# Antibody variants against CutA from Thalassospira

The antibody Fv followed here covered a mixed surface on the cation tolerance protein CutA from Thalassospira. At its centre, a helix ran into a loop, presenting aspartates and exposed backbone. Around them lay aromatic side chains on strands and a small hydrophobic patch formed by helices.

Target sequence: MVMAYVTVPDMDCARKIARSALGARLAACANILPSMTSVYEWNGEVEEASETVLLLKTEKQIFSKLQAHVLDIHPYDTPCVLEVPLGRINDGYAAWLHQQVS

Starting antibody: VH: EVQLVQSGAEVKKPGASVKVSCKASGYNILLYRMHWVRQAPGQGLEWIGYIAPSNGRATYARKFQGRVTMTADTSTSTVYMELSSLRSEDTAVYYCARRGGRRSLYFKYWGQGTLVTVSS VL: DVQVTQSPSSLSASVGDRVTITCRSSQSVFISDGKYAVSWYLHKPGKAPQLLIYEASTRASGVPDRFSGSGSGTDFTLTISSLQPEDFATYYCQQYDFTIITFGQGTKVEIK

Predicted starting complex, target first:
């Protein structure tokens, strides 16, 4: 099992991406963290901004399709869609997750 | 010094296709999507879609789905928009446009525009 | 889909006049950075659109002080405090809706 780590401009965008991914059966569930601070350098300037974090849980073999799906609908020109590999998970949750993305 | 330079005006007959180019300079085109926007005479600005040159994938507005194809040639820093099955209402000035930064939701840089005229 | 309505569709004005254009969307465009993702553009025939205001109230670099943006929620305003000869043009507001970009229908500002 893996998570997709996605940064987005707001909660509504996070919800819309989550609903799209779940509807396509590319993710089993989403967790949305309403606020985080991004700090990064762009064109020689350090920028700070508030963003929303979207976490999408899926299977490892599905991640590439999920990533492509999210990239196609993401509002940013340079979206962040990262794979976070997961170790052990409880069997019941793994079975449920598999069923959602089958 | 970001610059977007488009191909010249085109005159086409109904049913034909047109391919407009947008050559980018002053930045790494792999970092930004390229959007296309048009304005028909007496009409407002209308968003057509974008292409991501990094992976060659495009997203199109529903109205243009099936008639528009966007491509990118990263070796020449050039993006193309092809519109097929042209009708008279496709007569417009076509612009390529780029956003201001990584998270920007606005267009800062615009091509000079390409007039496409569709007439019998 | 977000629908964006500008008002008025056209107006006549003289140099020196204060001009106000409104933009209303069917949905809020609030982003996590505490700003609204609303932009204003100036467009003249034969020229590319020019960014004036982004994030509802931030003036783009090189844009004169007479241009200002304001608003919140679903209602936004572009104000030109003292109209100059070069300001006779069509003005557009722009909002994003997920991956779709929506422009208002435009406001043509004409010389009286």

All structures and binding effects described here were predicted by computer, not measured in a laboratory. Residues are numbered sequentially along each chain, not by an antibody convention. Each step made one mutation in the current lead, initially the starting antibody, and was judged against it.

1. Consider isoleucine in place of heavy-chain Gly101, in CDR-H3. It was predicted to hurt binding and was dropped. Like the glycine, isoleucine only grazed target Trp42. Heavy-chain Arg99 gained a salt bridge to target Asp77, but heavy-chain Arg102 lost its packing on target Thr78, and heavy-chain Arg103 its hydrogen bond to target Tyr40. The branched side chain may have disturbed the loop while adding little itself.

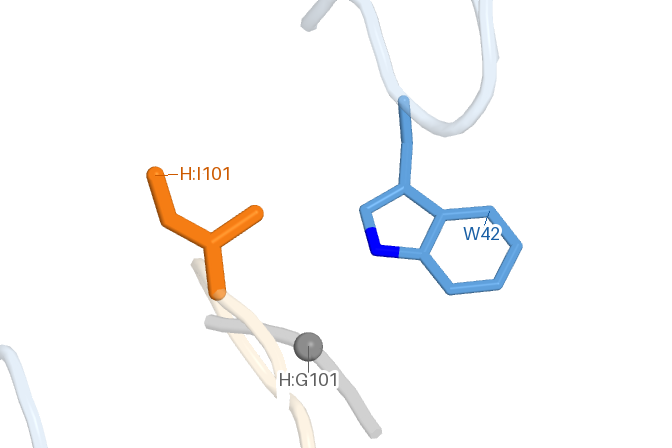
Isoleucine (new side chain, orange) in place of heavy-chain Gly101 (old residue, gray), with target Trp42 (blue). Here and below, any dashes link polar atoms that lie close in one sampled model; the text goes by what most predictions agree on, which may be fewer bonds.

2. With phenylalanine in place of heavy-chain Gly101, predicted binding fell, so glycine stayed. The ring merely brushed target Trp42 and Glu47. Although salt bridges formed nearby, heavy-chain Arg102 came off target Tyr40, and heavy-chain Tyr50 lost its hydrogen bond to the backbone of target Asp72. The ring apparently buried too little surface to pay for the rearrangement.

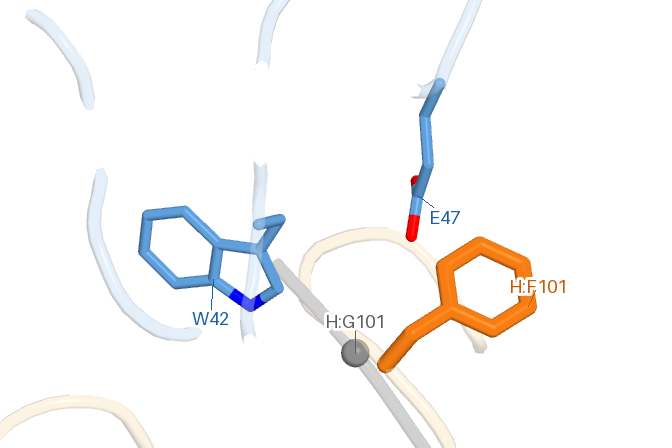
Phenylalanine in place of heavy-chain Gly101, with target Trp42 and Glu47.

3. Binding was modelled for tyrosine in place of heavy-chain Arg33, in CDR-H1, which hurt it severely and was discarded. Arginine had hydrogen-bonded to the backbone of target Leu71, His74 and Tyr76 while resting against Asp77. Its guanidinium group can serve several carbonyls at once, which a tyrosine hydroxyl cannot. The variant could not be placed reliably, so this explanation rested on the old contacts alone.

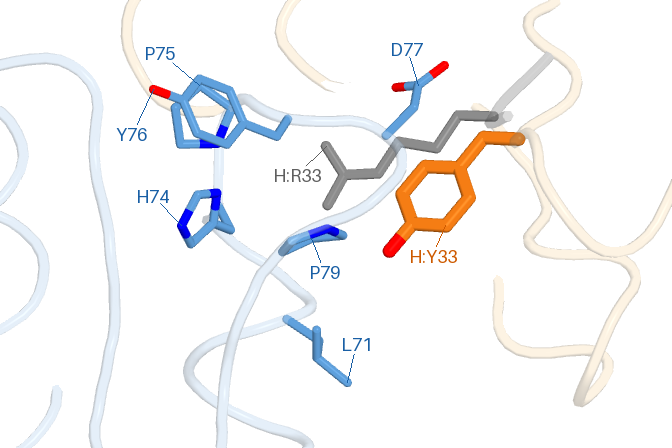
Tyrosine in place of heavy-chain Arg33, with target Leu71, His74, Tyr76 and Asp77.

4. The variant with glutamine in place of heavy-chain Arg33 was expected to bind far more weakly than the current lead and was set aside. Its position on the target was uncertain. Glutamine can donate hydrogen bonds, but it is shorter and uncharged, and probably could not span the target backbone from Leu71 to Tyr76.

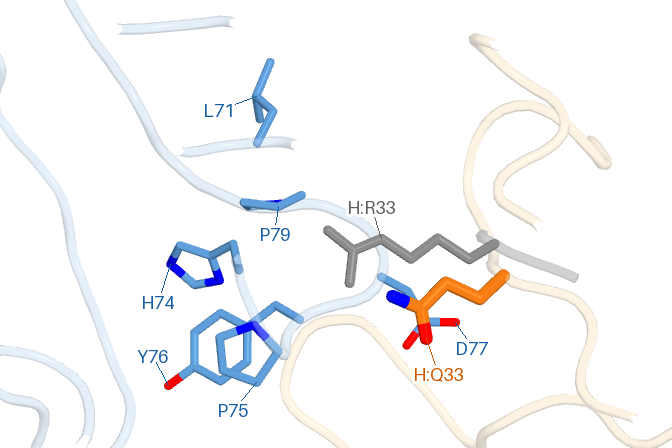
Glutamine in place of heavy-chain Arg33, with target Leu71, His74, Tyr76 and Asp77.

5. The prediction was that serine in place of heavy-chain Arg33 weakened binding greatly, so arginine remained. Again no trustworthy structure emerged, but serine was presumably too short to reach arginine's partners. Aromatic, amide and small replacements had all fared badly, suggesting that this site needed reach and positive charge as well as polarity.

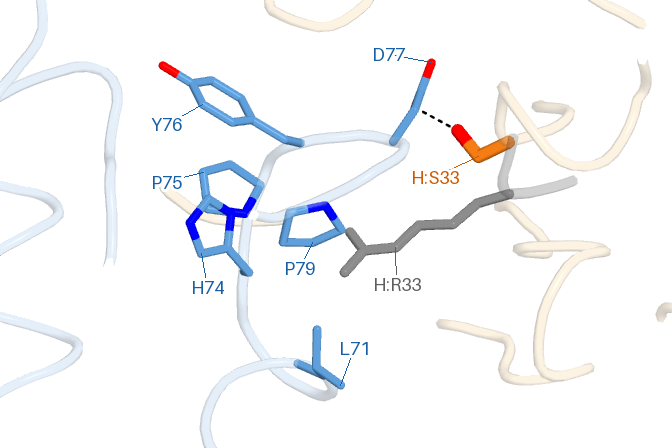
Serine in place of heavy-chain Arg33, with target Leu71, His74, Tyr76 and Asp77.

6. Take glutamate in place of heavy-chain Arg102, in CDR-H3. It hurt computed binding and was not kept. Arginine had lain against target Tyr40, Trp42 and Thr78 and formed a salt bridge with Glu51. The new contacts could not be assigned with confidence, but reversing the charge plausibly turned that attraction into repulsion.

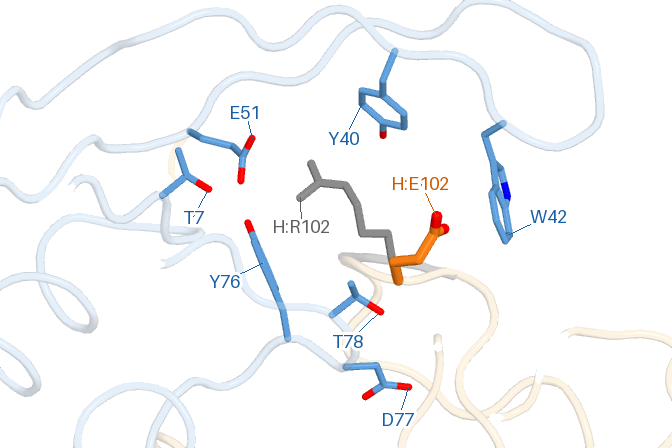
Glutamate in place of heavy-chain Arg102, with target Tyr40, Trp42, Glu51 and Thr78.

7. With tyrosine in place of heavy-chain Leu31, in CDR-H1, predicted binding stayed about level, and leucine was retained. The backbone hydrogen bond to target Thr78 survived, but both this position and heavy-chain Tyr32 lost their hold on target Trp42. New salt bridges, from heavy-chain Arg99 and Arg103 to target Asp77 and Glu51 respectively, may have compensated.

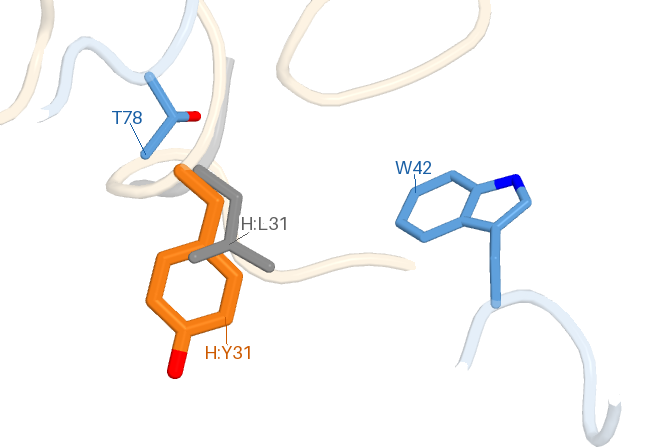
Tyrosine in place of heavy-chain Leu31, with target Trp42 and Thr78.

8. Binding was computed for arginine in place of heavy-chain Asn55, in CDR-H2, which helped it, and this variant became the current lead. Asparagine had made no lasting contact. Arginine reached a target helix, forming a salt bridge with Asp72, lying against Leu71 and hydrogen-bonding to the backbone of Ala68. Its long hydrocarbon stem and charged tip seemed well matched to adjacent nonpolar and acidic residues. Heavy-chain Arg33 also gained a backbone hydrogen bond to target Asp77.

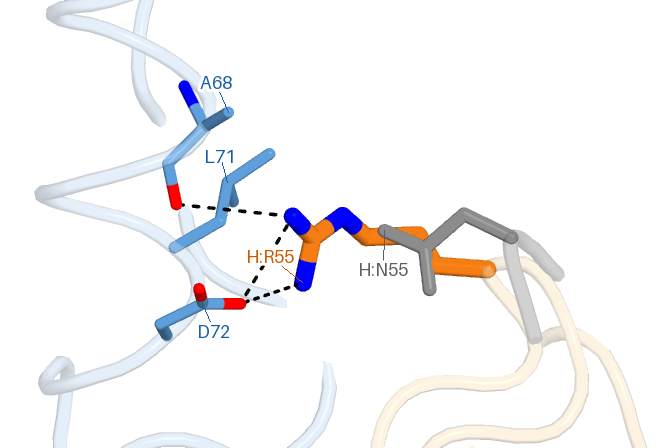
Arginine in place of heavy-chain Asn55, with target Ala68, Leu71 and Asp72.

9. The variant with arginine in place of light-chain Ser32, in CDR-L1, was expected to bind on par with the current lead and was not adopted. Serine had hydrogen-bonded to target Thr52 and the Pro9 backbone and touched Ser50 and Glu51. Arginine only leaned on target Pro9. With gains and losses in the heavy chain too, the contacts did not clearly explain why this cost so little.

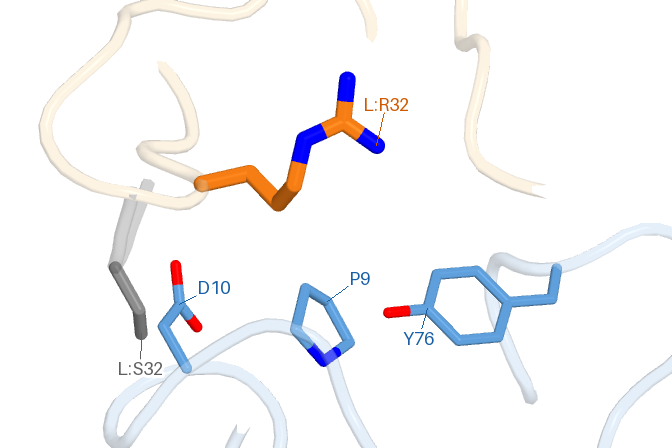
Arginine in place of light-chain Ser32, with target Pro9, Asp10 and Tyr76 and the old binder overlaid on the new pose.

10. The prediction was that glycine in place of light-chain Phe98, in CDR-L3, left binding roughly unchanged, so the current lead stood. The ring had covered target Cys13, Lys16, Ile17 and Ile73, whereas glycine scarcely reached Lys16 and Ile73. Removing so much hydrophobic contact is usually costly, so the ring may have been an imperfect fit.

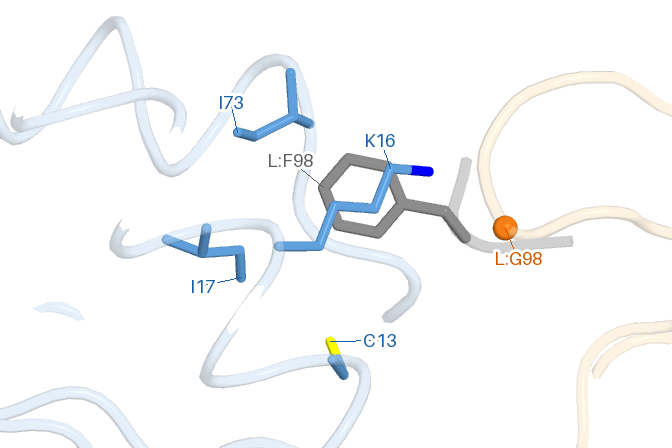
Glycine in place of light-chain Phe98, with target Cys13, Lys16, Ile17 and Ile73.

11. Consider alanine in place of heavy-chain Gly101. It hurt predicted binding and was rejected. Its methyl group settled against target Trp42, which glycine had hardly touched, but heavy-chain Leu31 lost that ring. Heavy-chain Arg102 also lost its packing on target Tyr40 and its salt bridge to Glu51. Together with the isoleucine and phenylalanine results, this suggested that the loop depended on glycine's small size or backbone freedom.

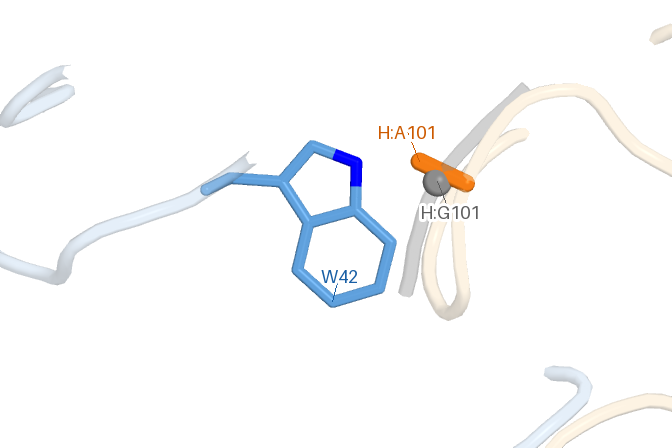
Alanine in place of heavy-chain Gly101, with target Trp42.

12. With glutamine in place of heavy-chain Arg33, now alongside heavy-chain Arg55, modelled binding fell, and the mutation was dropped. This time the contacts could be read. Glutamine kept the interactions with target Tyr76 and Asp77 but missed the backbone of Leu71 and His74. That supported the idea that arginine's reach mattered at the helix end, where free carbonyls tend to welcome a positive charge.

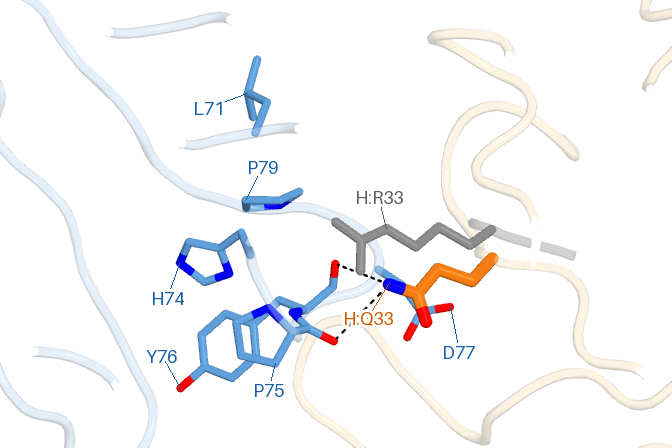
Glutamine in place of heavy-chain Arg33, with target Leu71, His74, Tyr76 and Asp77.

13. Binding was modelled for methionine in place of light-chain Phe98, which helped it and was carried forward. Methionine touched the same target residues as the ring had: Cys13, Lys16, Ile17 and Ile73. The contacts alone therefore did not explain the gain. A flexible side chain may have fitted this patch more comfortably than a rigid ring, while filling space that glycine left empty.

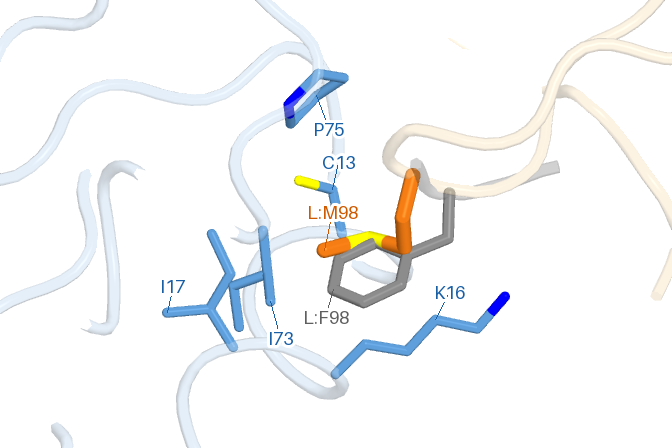
Methionine in place of light-chain Phe98, with target Cys13, Lys16, Ile17 and Ile73.

14. The variant with glutamine in place of heavy-chain Leu31 was expected to bind about as well as the current lead, and leucine stayed. Like tyrosine, glutamine gave up the packing on target Trp42 but preserved the hydrogen bond to Thr78. That bond came from the antibody backbone, which may be why such different side chains were tolerated.

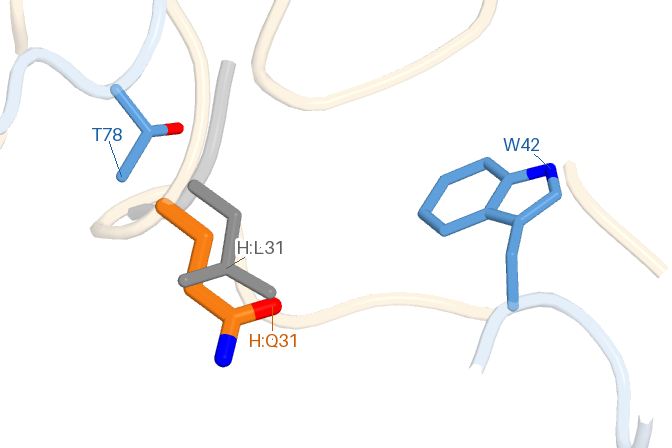
Glutamine in place of heavy-chain Leu31, with target Trp42 and Thr78.

15. The prediction was that histidine in place of light-chain Ser32 left binding much the same, and it was not taken up. In the current lead, serine touched only target Ser50. Histidine added packing on target Glu51 and hydrogen bonds to Thr52 and the Pro9 backbone, while light-chain Ile31 slipped off that proline. The new bonds may have done little more than replace bonds to water.

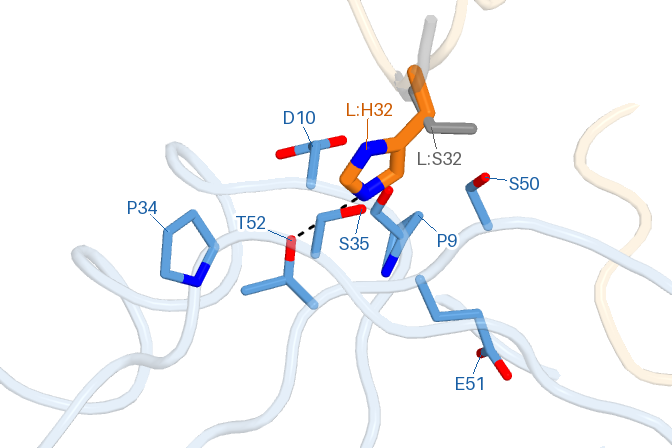
Histidine in place of light-chain Ser32, with target Pro9, Ser50, Glu51 and Thr52.

16. Take phenylalanine in place of heavy-chain Leu105, in CDR-H3. It was predicted to help binding and joined the current lead. Leucine had touched only target Pro75, whereas the ring also reached Pro9 and Tyr76. Aromatic faces pack well against proline and tyrosine, which probably contributed. Heavy-chain Arg103 gained a salt bridge to target Glu51 and a hydrogen bond to Tyr76, although light-chain Tyr96 and Met98 lost contact with target Asp10 and Ile73 respectively.

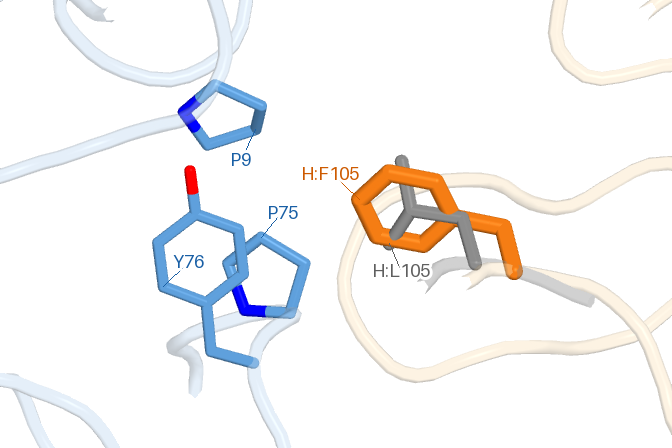
Phenylalanine in place of heavy-chain Leu105, with target Pro9, Pro75 and Tyr76.

The best design combined heavy-chain Arg55, heavy-chain Phe105 and light-chain Met98. It was predicted to bind far better than the starting antibody, and its interface was modelled with confidence.

Final antibody: VH: EVQLVQSGAEVKKPGASVKVSCKASGYNILLYRMHWVRQAPGQGLEWIGYIAPSRGRATYARKFQGRVTMTADTSTSTVYMELSSLRSEDTAVYYCARRGGRRSFYFKYWGQGTLVTVSS VL: DVQVTQSPSSLSASVGDRVTITCRSSQSVFISDGKYAVSWYLHKPGKAPQLLIYEASTRASGVPDRFSGSGSGTDFTLTISSLQPEDFATYYCQQYDMTIITFGQGTKVEIK

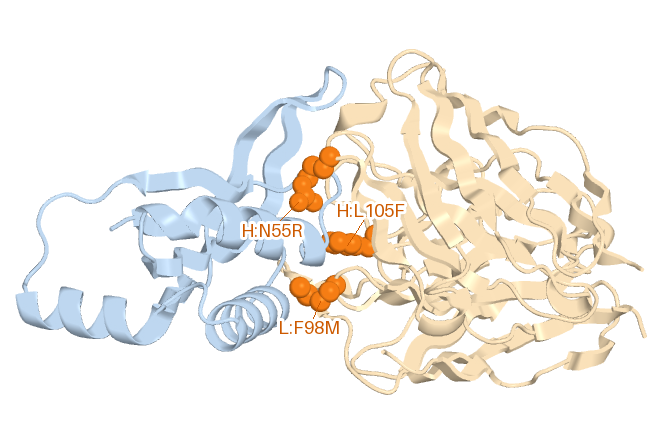
The whole final complex, with the target pale blue, the antibody pale orange and the side chains that differ from the start as orange spheres.

For this target, the predictions favored long, positive side chains facing its acidic residues and exposed backbone. Heavy-chain Arg33 was the most sensitive position tested, holding the target loop from His74 to Asp77. Heavy-chain Arg55 paired with target Asp72, and heavy-chain Arg102 lay against target Trp42. Heavy-chain Arg57, Arg99 and Arg103 also formed salt bridges, though they were never varied. For nonpolar packing, the predictions favored phenylalanine at heavy-chain 105, against target Pro9, Pro75 and Tyr76, and flexible methionine at light-chain 98, against target Cys13, Lys16 and Ile17.

Heavy-chain 31 and light-chain 32 tolerated the replacements tried, without predicted benefit. The changes to avoid, according to the predictions, were replacing heavy-chain Arg33, putting a negative charge at heavy-chain 102, and adding even a small side chain at heavy-chain Gly101.